Engineer: The target is a DUF465 domain-containing protein from Thermodesulfobacteriota: MEPRDEAIAKILVKESEEFRREMEAHQRYERILEELNRRPHLTPEEEMERKKIQKLKLAGKDRMARMILAYRKAHPEVGS

The starting nanobody, numbered sequentially along its chain, is: EVQLLESGGGLVQAGDSLRLSCAASGRSLILFNMGWFRQAPGKEREFVAAIDSPRLNTYYADSVKGRFTISRDNAKNTVYLQMNSLKPEDTAIYYCAARRLSNTLDPRFSRAYLYWGQGTQVTVSS

Backbone model:
Amino acid sequence: MEPRDEAIAKILVKESEEFRREMEAHQRYERILEELNRRPHLTPEEEMERKKIQKLKLAGKDRMARMILAYRKAHPEVGS
Amino acid sequence: EVQLLESGGGLVQAGDSLRLSCAASGRSLILFNMGWFRQAPGKEREFVAAIDSPRLNTYYADSVKGRFTISRDNAKNTVYLQMNSLKPEDTAIYYCAARRLSNTLDPRFSRAYLYWGQGTQVTVSS
């Protein structure tokens, strides 16, 4: 992540409830994946769960990236 | 392979509060969506509350909405049901239940849940 985008993310954590919710959900997805990955063998159902969580995590990351881009366009002076 | 054990039930008077606990062993609760159900004598088991793990969405039966709160503490591997303003109609055996994250069935349906506790009795006298 670019340093400017990191600065904007820190601003959005403080200013946007929507961004905070996405970040907290992202952290929960990561913890779920860590717990699933601790087991040496997953059942077919657990593999489907892992794939579903990975997809949801990626979608949330994309939404956060779009929020950062929108803020950057609206505030071109930040992080320059 | 997750085992669930309810506790915190008892005899109380109308208007009192109780907190039920559901301790899990064998697997981490972060891997499950959790629910509470209850069964009164002579009645079918009914949905009370549910909490989904990834986004922490909560669901409540209309009869308990505003009075009961479901929560989870992953560090203690435990789910709670805070029951306020108890009524005699809340008298039942309360069951904790777990369902897999991949399960797409409505969380209000008991058949969505694979693992069940043995239950804890709650009795509310008038």
């Amino acid at each position: 992540m670019e340093p400017r985008d990191e600065a904007i993310a820190k601003i959005l954590v403080k200013e946007s409830e929507e961004f905070r919710r996405e970040m907290e959900a992202h952290q929960r997805y990561e913890r779920i994946l860590e717990e699933l990955n601790r087991r040496p063998h997953l059942t077919p159902e657990e593999e489907m769960e892992r794939k579903k969580i990975q997809k949801l995590k990626l979608a949330g990351k994309d939404r956060m990236a779009r929020m950062i881009l929108a803020y950057r366009k609206a505030h071109p002076e930040v992080g320059s | 392979e997750v085992q669930l054990l309810e506790s915190g039930g008892g005899l109380v008077q109308a208007g009192d509060s109780l907190r039920l606990s559901c301790a899990a062993s064998g697997r981490s609760l972060i891997l499950f969506n959790m629910g509470w159900f209850r069964q009164a004598p002579g009645k079918e088991r009914e949905f009370v509350a549910a909490i989904d793990s990834p986004r922490l969405n909560t669901y409540y039966a209309d009869s308990v909405k505003g009075r009961f709160t479901i929560s989870r503490d992953n560090a203690k591997n435990t789910v709670y049901l805070q029951m306020n303003s108890l009524k005699p109609e809340d008298t039942a055996i309360y069951y904790c239940a777990a369902r897999r994250l991949s399960n797409t069935l409505d969380p209000r349906f008991s058949r969505a849940y694979l693992y069940w506790g043995q239950g804890t009795q709650v009795t509310v006298s008038s």

Analyst: All structures and binding changes here are computed predictions, not measurements.

Engineer: What does S102R do in the binder's CDR3?

Analyst: It scores below the starting design. S102 hydrogen-bonds to the target's E49 and rests against it. Arginine might seem a natural partner for that glutamate, but the variant has no reliable predicted pose, so contacts cannot explain the loss.

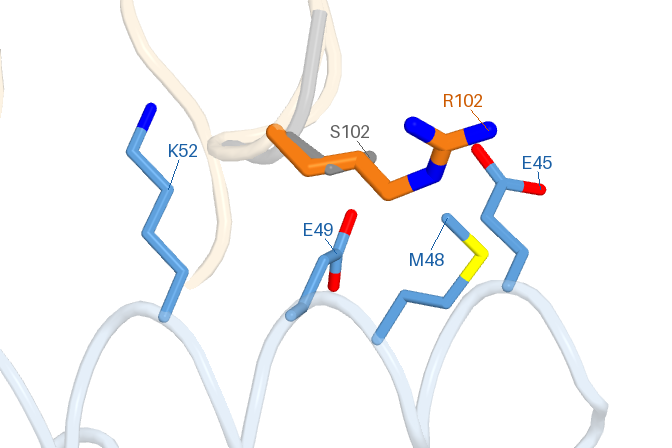
S102R near target E45, E49 and K52, with the old side chain gray, the new one orange and target residues blue. Each close-up shows one of several predicted models, with close polar atoms joined by dashes; the description keeps to bonds found in a majority of the models.

Engineer: And S102F?

Analyst: Predicted binding is stronger, making this the running best. Phenylalanine gives up the hydrogen bond but lies against the target's helical E49, K52, I53 and L56. Covering those hydrophobic side chains and the carbon stems of the charged ones probably outweighs both that bond and a lost salt bridge between binder R100 and target E45.

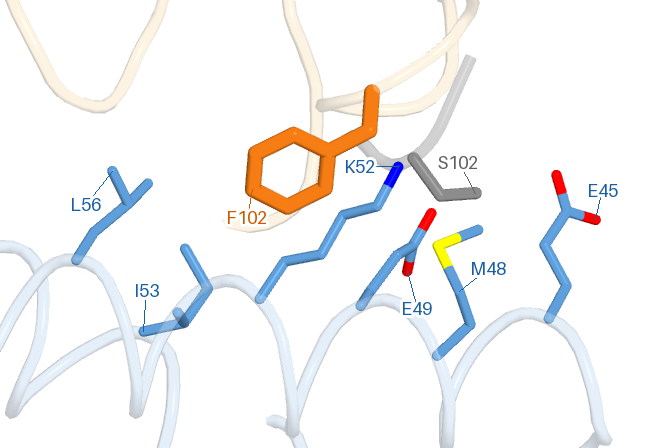
S102F with target E49, K52, I53 and L56.

Engineer: How about R100Y, in the same loop?

Analyst: It scores far below the running best, with no dependable pose. Binder R100 lay against target E45 and formed a salt bridge with E49. Tyrosine has no positive charge, which this acidic patch seems to need.

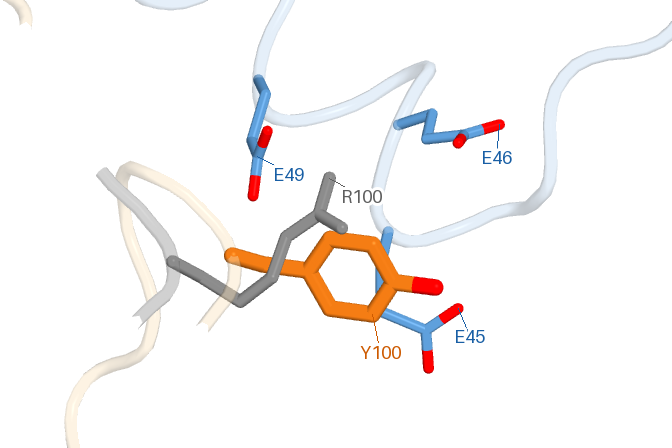
R100Y beside target E45, E46 and E49.

Engineer: What about L105I?

Analyst: The score is essentially unchanged, so it isn't kept. Neither side chain at this CDR3 position makes lasting target contact. Elsewhere, binder P54 settles against target R28 and R100 regains its E45 salt bridge, without a clear benefit.

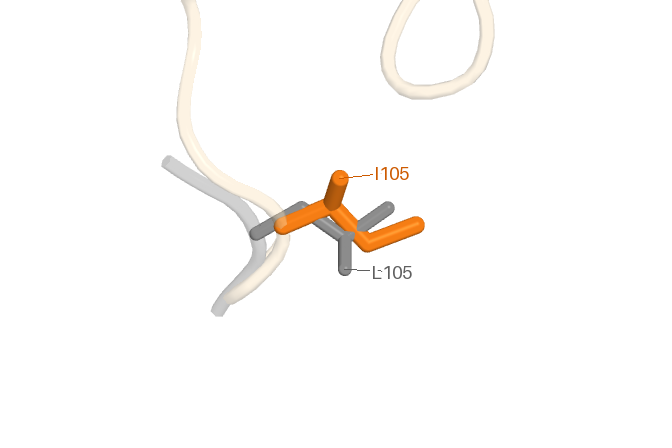
L105I, with no target residue near enough to draw.

Engineer: What happens with P54V+N103Y?

Analyst: The pair is computed to be favorable and becomes the running best. In CDR2, valine keeps proline's backbone hydrogen bond to target R28 and its contact with Y29, while trading I32 for A25. Position 103 in CDR3 has no steady contact before or after. Valine may fit the helix better, but neither mutation can be credited alone.

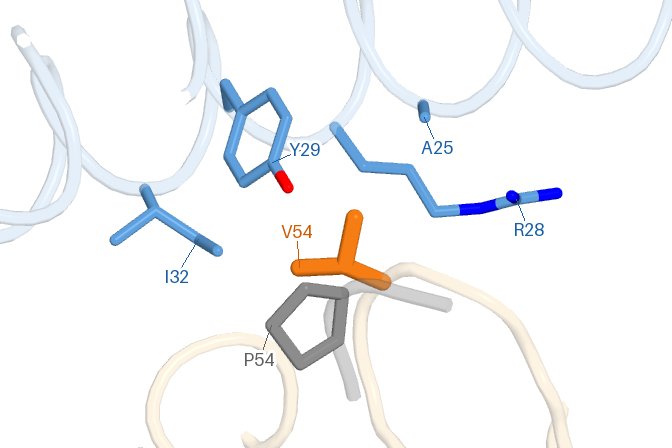
P54V among target A25, R28, Y29 and I32.

Engineer: Does reversing a CDR2 charge with R55D matter?

Analyst: It scores about level and is set aside. Arginine touched target A25 and formed a salt bridge with E22, but sat near the positive R63. Aspartate only grazes R28. Losing an attraction and a repulsion together may cancel out.

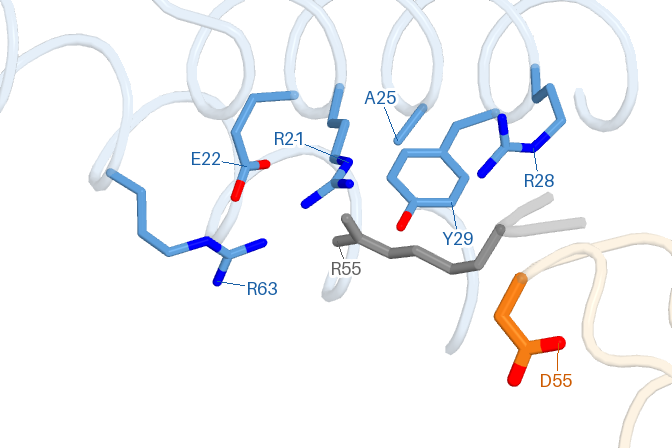
R55D with target E22, A25, R28 and R63.

Engineer: What comes of I30P+L31F+L101K+F102Q?

Analyst: Predicted binding is far weaker, and no trustworthy pose emerges. In CDR1, I30 lay against target R31 and I32, and L31 against E35 and L36. In CDR3, L101 touched I32, and F102 covered its helical patch. Disturbing so much hydrophobic packing probably hurts, though the blame cannot be divided.

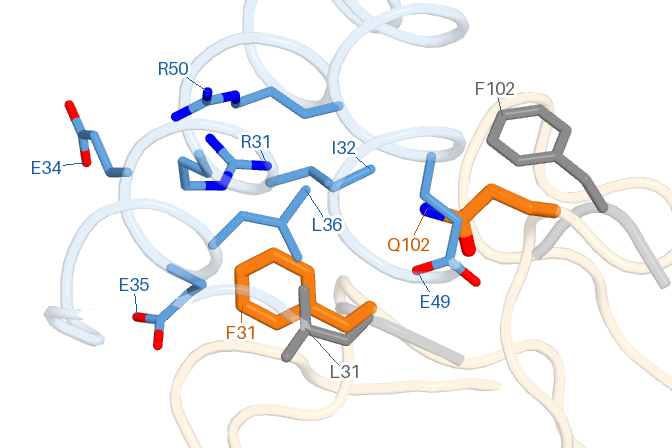
F102Q and L31F overlaid on the earlier pose, near target I32, E35, L36 and E49.

Engineer: And L31G+V54W?

Analyst: That is computed to be strongly unfavorable, again without a reliable pose. Glycine removes the side chain that met target E35 and L36, while tryptophan adds considerable bulk where valine met A25 and Y29. A gap, crowding or both could be responsible.

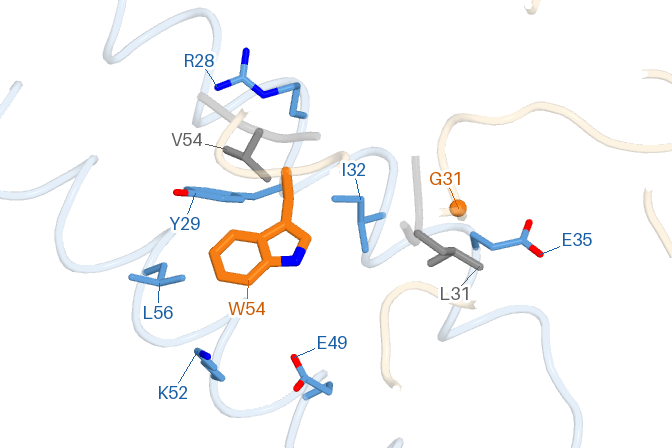
V54W and L31G with target R28, Y29, I32 and E35.

Engineer: How does R27Q+F102L fare?

Analyst: It scores far below the running best, and the binder shifts position. R27 in CDR1 formed a salt bridge with target E46, despite lying against the positive R39; glutamine holds no steady contact. Leucine at 102 reaches only E45, leaving phenylalanine's patch. Either loss could have loosened the fit.

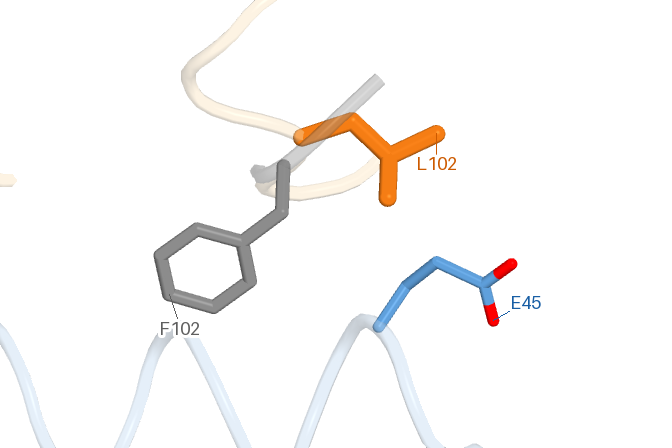
F102L near target E45, with the old binder overlaid on the new pose.

Engineer: What about I30R+S53G?

Analyst: Predicted binding is weaker. Arginine at 30 trades target I32 for E35 and puts its charge close to target R31, a plausible repulsion. Binder position 53 only brushes R28 and I32 either way, but its CDR2 neighbors lose contacts with A25, Y29 and E22, so glycine may contribute too.

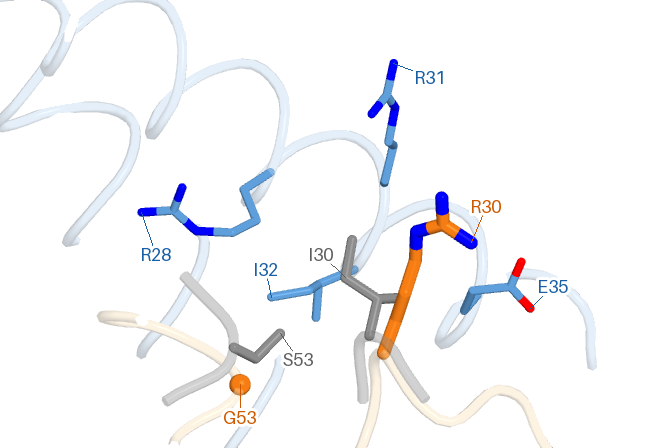
I30R and S53G with target R28, R31, I32 and E35.

Engineer: What does a larger ring do, with F102W?

Analyst: It scores below the running best. Tryptophan lies against target E45 and E49, giving up K52, I53 and L56. The larger ring appears to suit this site less well.

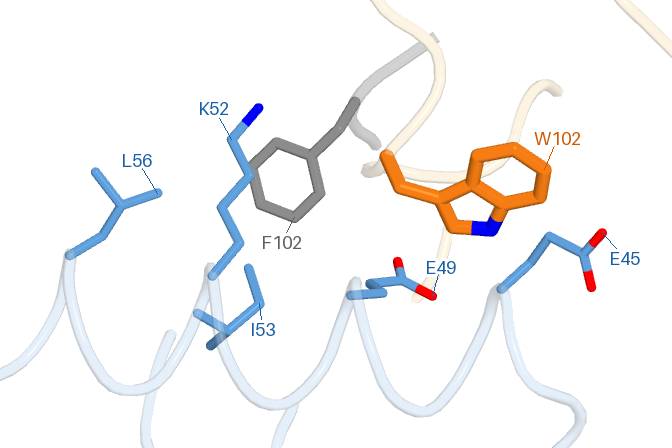
F102W with target E45, E49, K52, I53 and L56.

Engineer: And L105I on the current background?

Analyst: Predicted binding hardly moves, and the running best stands. The position still has no stable contact with the target.

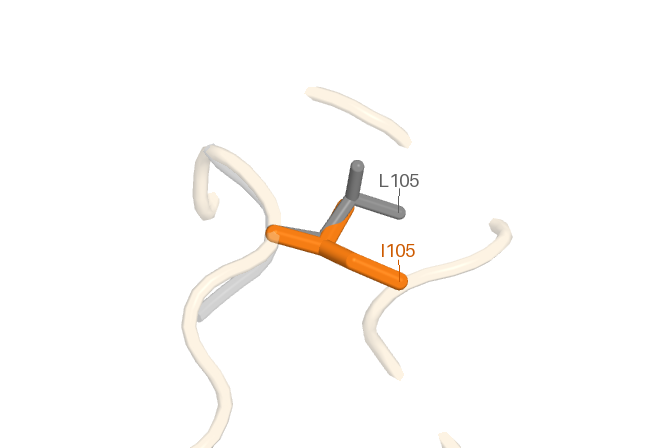
L105I, with no target residue within drawing range.

Engineer: What about R55D+N57S+T104P+L105I?

Analyst: This variant scores above the running best and replaces it. Aspartate again gives up target E22 and escapes R63, while positions 57, 104 and 105 make no lasting contact. Binder I30 gains E35, V54 moves from A25 and Y29 to I53, and L101 leaves I32.

R55D alone caused similar shifts without a gain, so contacts don't explain the result. L105I alone was also neutral. Proline might stiffen CDR3 helpfully, but no variant isolates it.

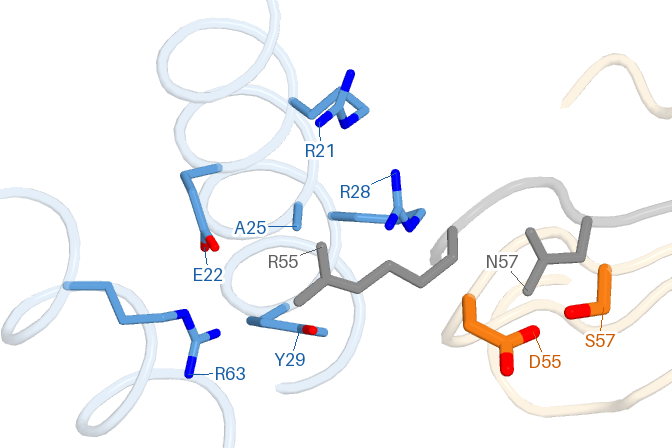
R55D and N57S with target E22, A25, R28 and R63.

Engineer: How does L31I+L101P come out?

Analyst: Predicted binding is much weaker. Isoleucine at 31 touches target I32 instead of E35 and L36, and binder V54 loses I53. Proline at 101 keeps leucine's contact with E49 but restricts the backbone. Altered branching in CDR1 or strain in CDR3 could explain it.

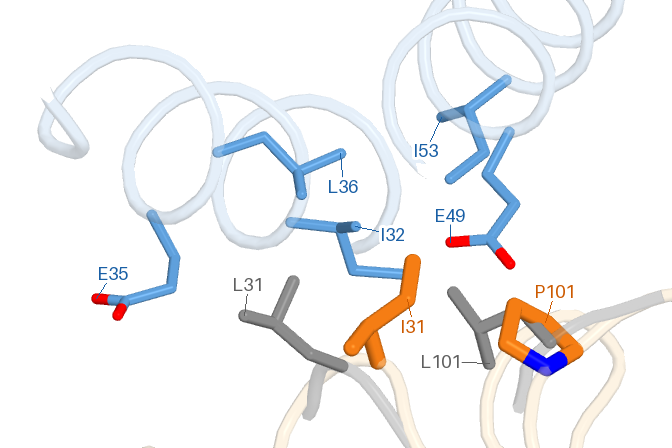
L31I and L101P with target I32, E35, L36 and E49.

Engineer: And F102W on this newer background?

Analyst: It is computed to be unfavorable here too. This time tryptophan touches the same target residues as phenylalanine, E49, K52, I53 and L56, so the contacts don't account for the drop. Reaching the same neighbors need not mean fitting them equally well.

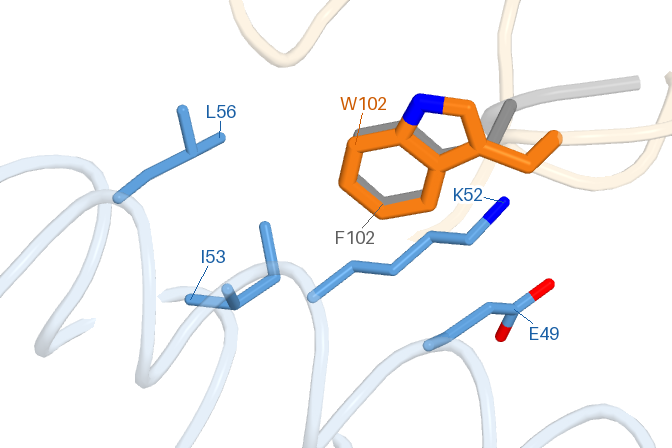
F102W against target E49, K52, I53 and L56.

Engineer: What about D55R+F102I?

Analyst: The pair scores below the running best. Arginine restores the salt bridge to target E22 and the proximity to R63, and binder E1 gains a salt bridge with R39. Isoleucine at 102 keeps E49, K52 and I53 but misses L56. Since swapping arginine and aspartate was neutral earlier, losing the ring is the likelier cause.

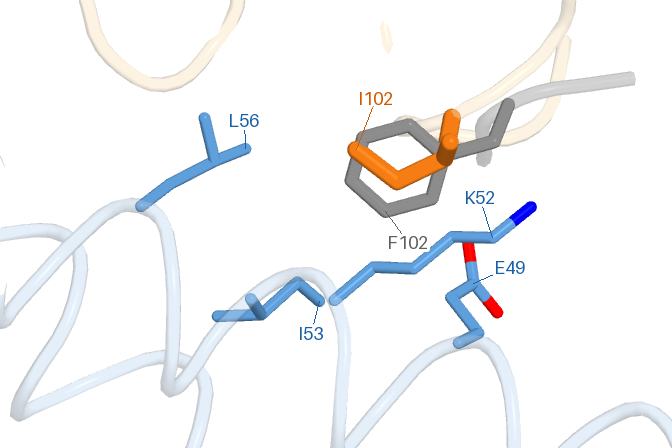
F102I with target E49, K52, I53 and L56.

Engineer: What happens with L31F+V54L+D55Q+F102Y?

Analyst: Predicted binding is far weaker, with no credible pose. D55 hardly touched the target, but the other mutations enlarge side chains that met it: L31 at E35 and L36, V54 at I53, and F102 at its patch. Crowding is possible, though no single mutation is implicated.

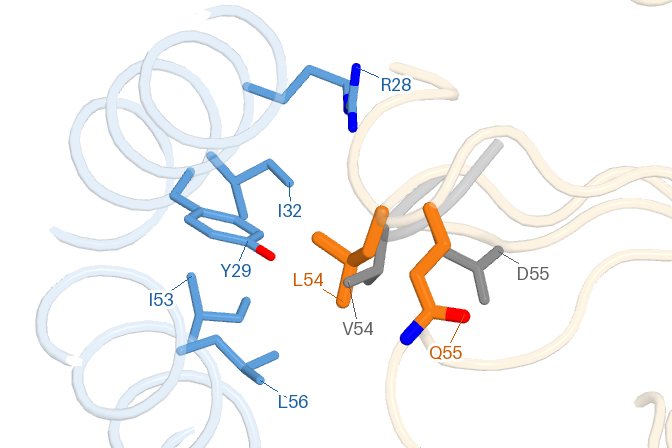
V54L and D55Q near target R28, Y29, I32 and I53.

Engineer: And V54I+F102L?

Analyst: That is computed to be highly unfavorable. Isoleucine preserves valine's backbone hydrogen bond to target R28 and its contact with I53. Leucine at 102 keeps E49 and K52 but loses the hydrophobic I53 and L56, making it the stronger suspect.

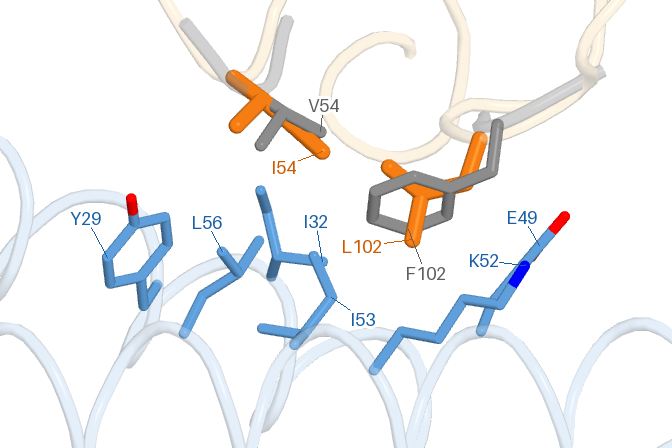
V54I and F102L with target E49, K52, I53 and L56.

Engineer: What does V54T+L56Q do?

Analyst: It scores below the running best. Threonine keeps the backbone bond to target R28 but loses I53, while glutamine at binder position 56 rests against R28 as leucine did. Both make CDR2 more polar, which probably weakens its packing.

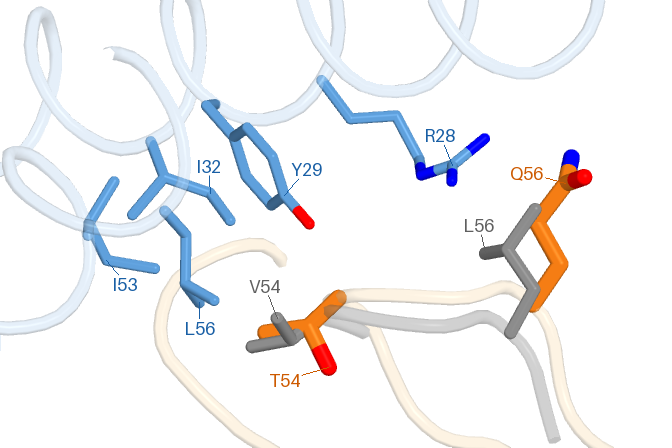
V54T and L56Q with target R28, Y29 and I53.

Engineer: Which design is best overall?

Analyst: The one carrying P54V+R55D+N57S+S102F+N103Y+T104P+L105I. It scores far above the start, and its predicted interface is moderately confident.

Its sequence is: EVQLLESGGGLVQAGDSLRLSCAASGRSLILFNMGWFRQAPGKEREFVAAIDSVDLSTYYADSVKGRFTISRDNAKNTVYLQMNSLKPEDTAIYYCAARRLFYPIDPRFSRAYLYWGQGTQVTVSS

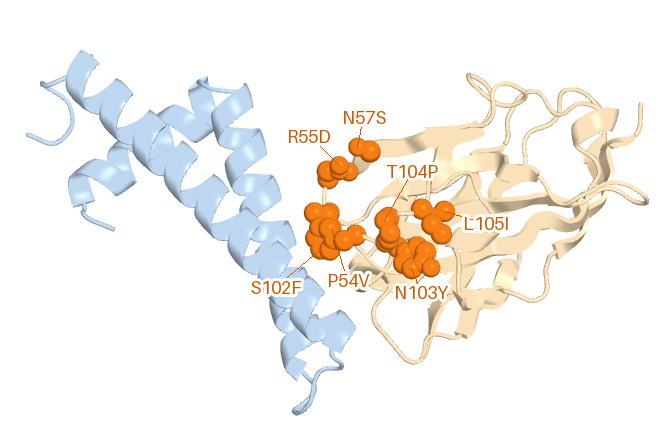
The final complex, with the target pale blue, the binder pale orange and side chains differing from the start as orange spheres.

Engineer: What does this target want from a binder?

Analyst: The predictions favor hydrophobic packing along its helices, with positive charge at its acidic patch. The clearest preferences are phenylalanine at binder position 102, covering target E49, K52, I53 and L56, and arginine at 100, pairing with E46 and E49.

Evidence from combined mutations supports keeping binder I30 and L31 against the target stretch from R31 to L36, L101 against E49, and R27 paired with E46. In CDR2, it favors compact, nonpolar V54 against target I53, with its backbone bonded to R28, and L56 resting on that same arginine. Position 55 accepts either charge, and 105 either leucine or isoleucine.

The predictions argue against removing the charge at 100, or placing arginine, tryptophan or probably an aliphatic side chain at 102. More tentatively, they disfavor positive charge at 30, reshaping L31, and extra bulk or polarity at 54.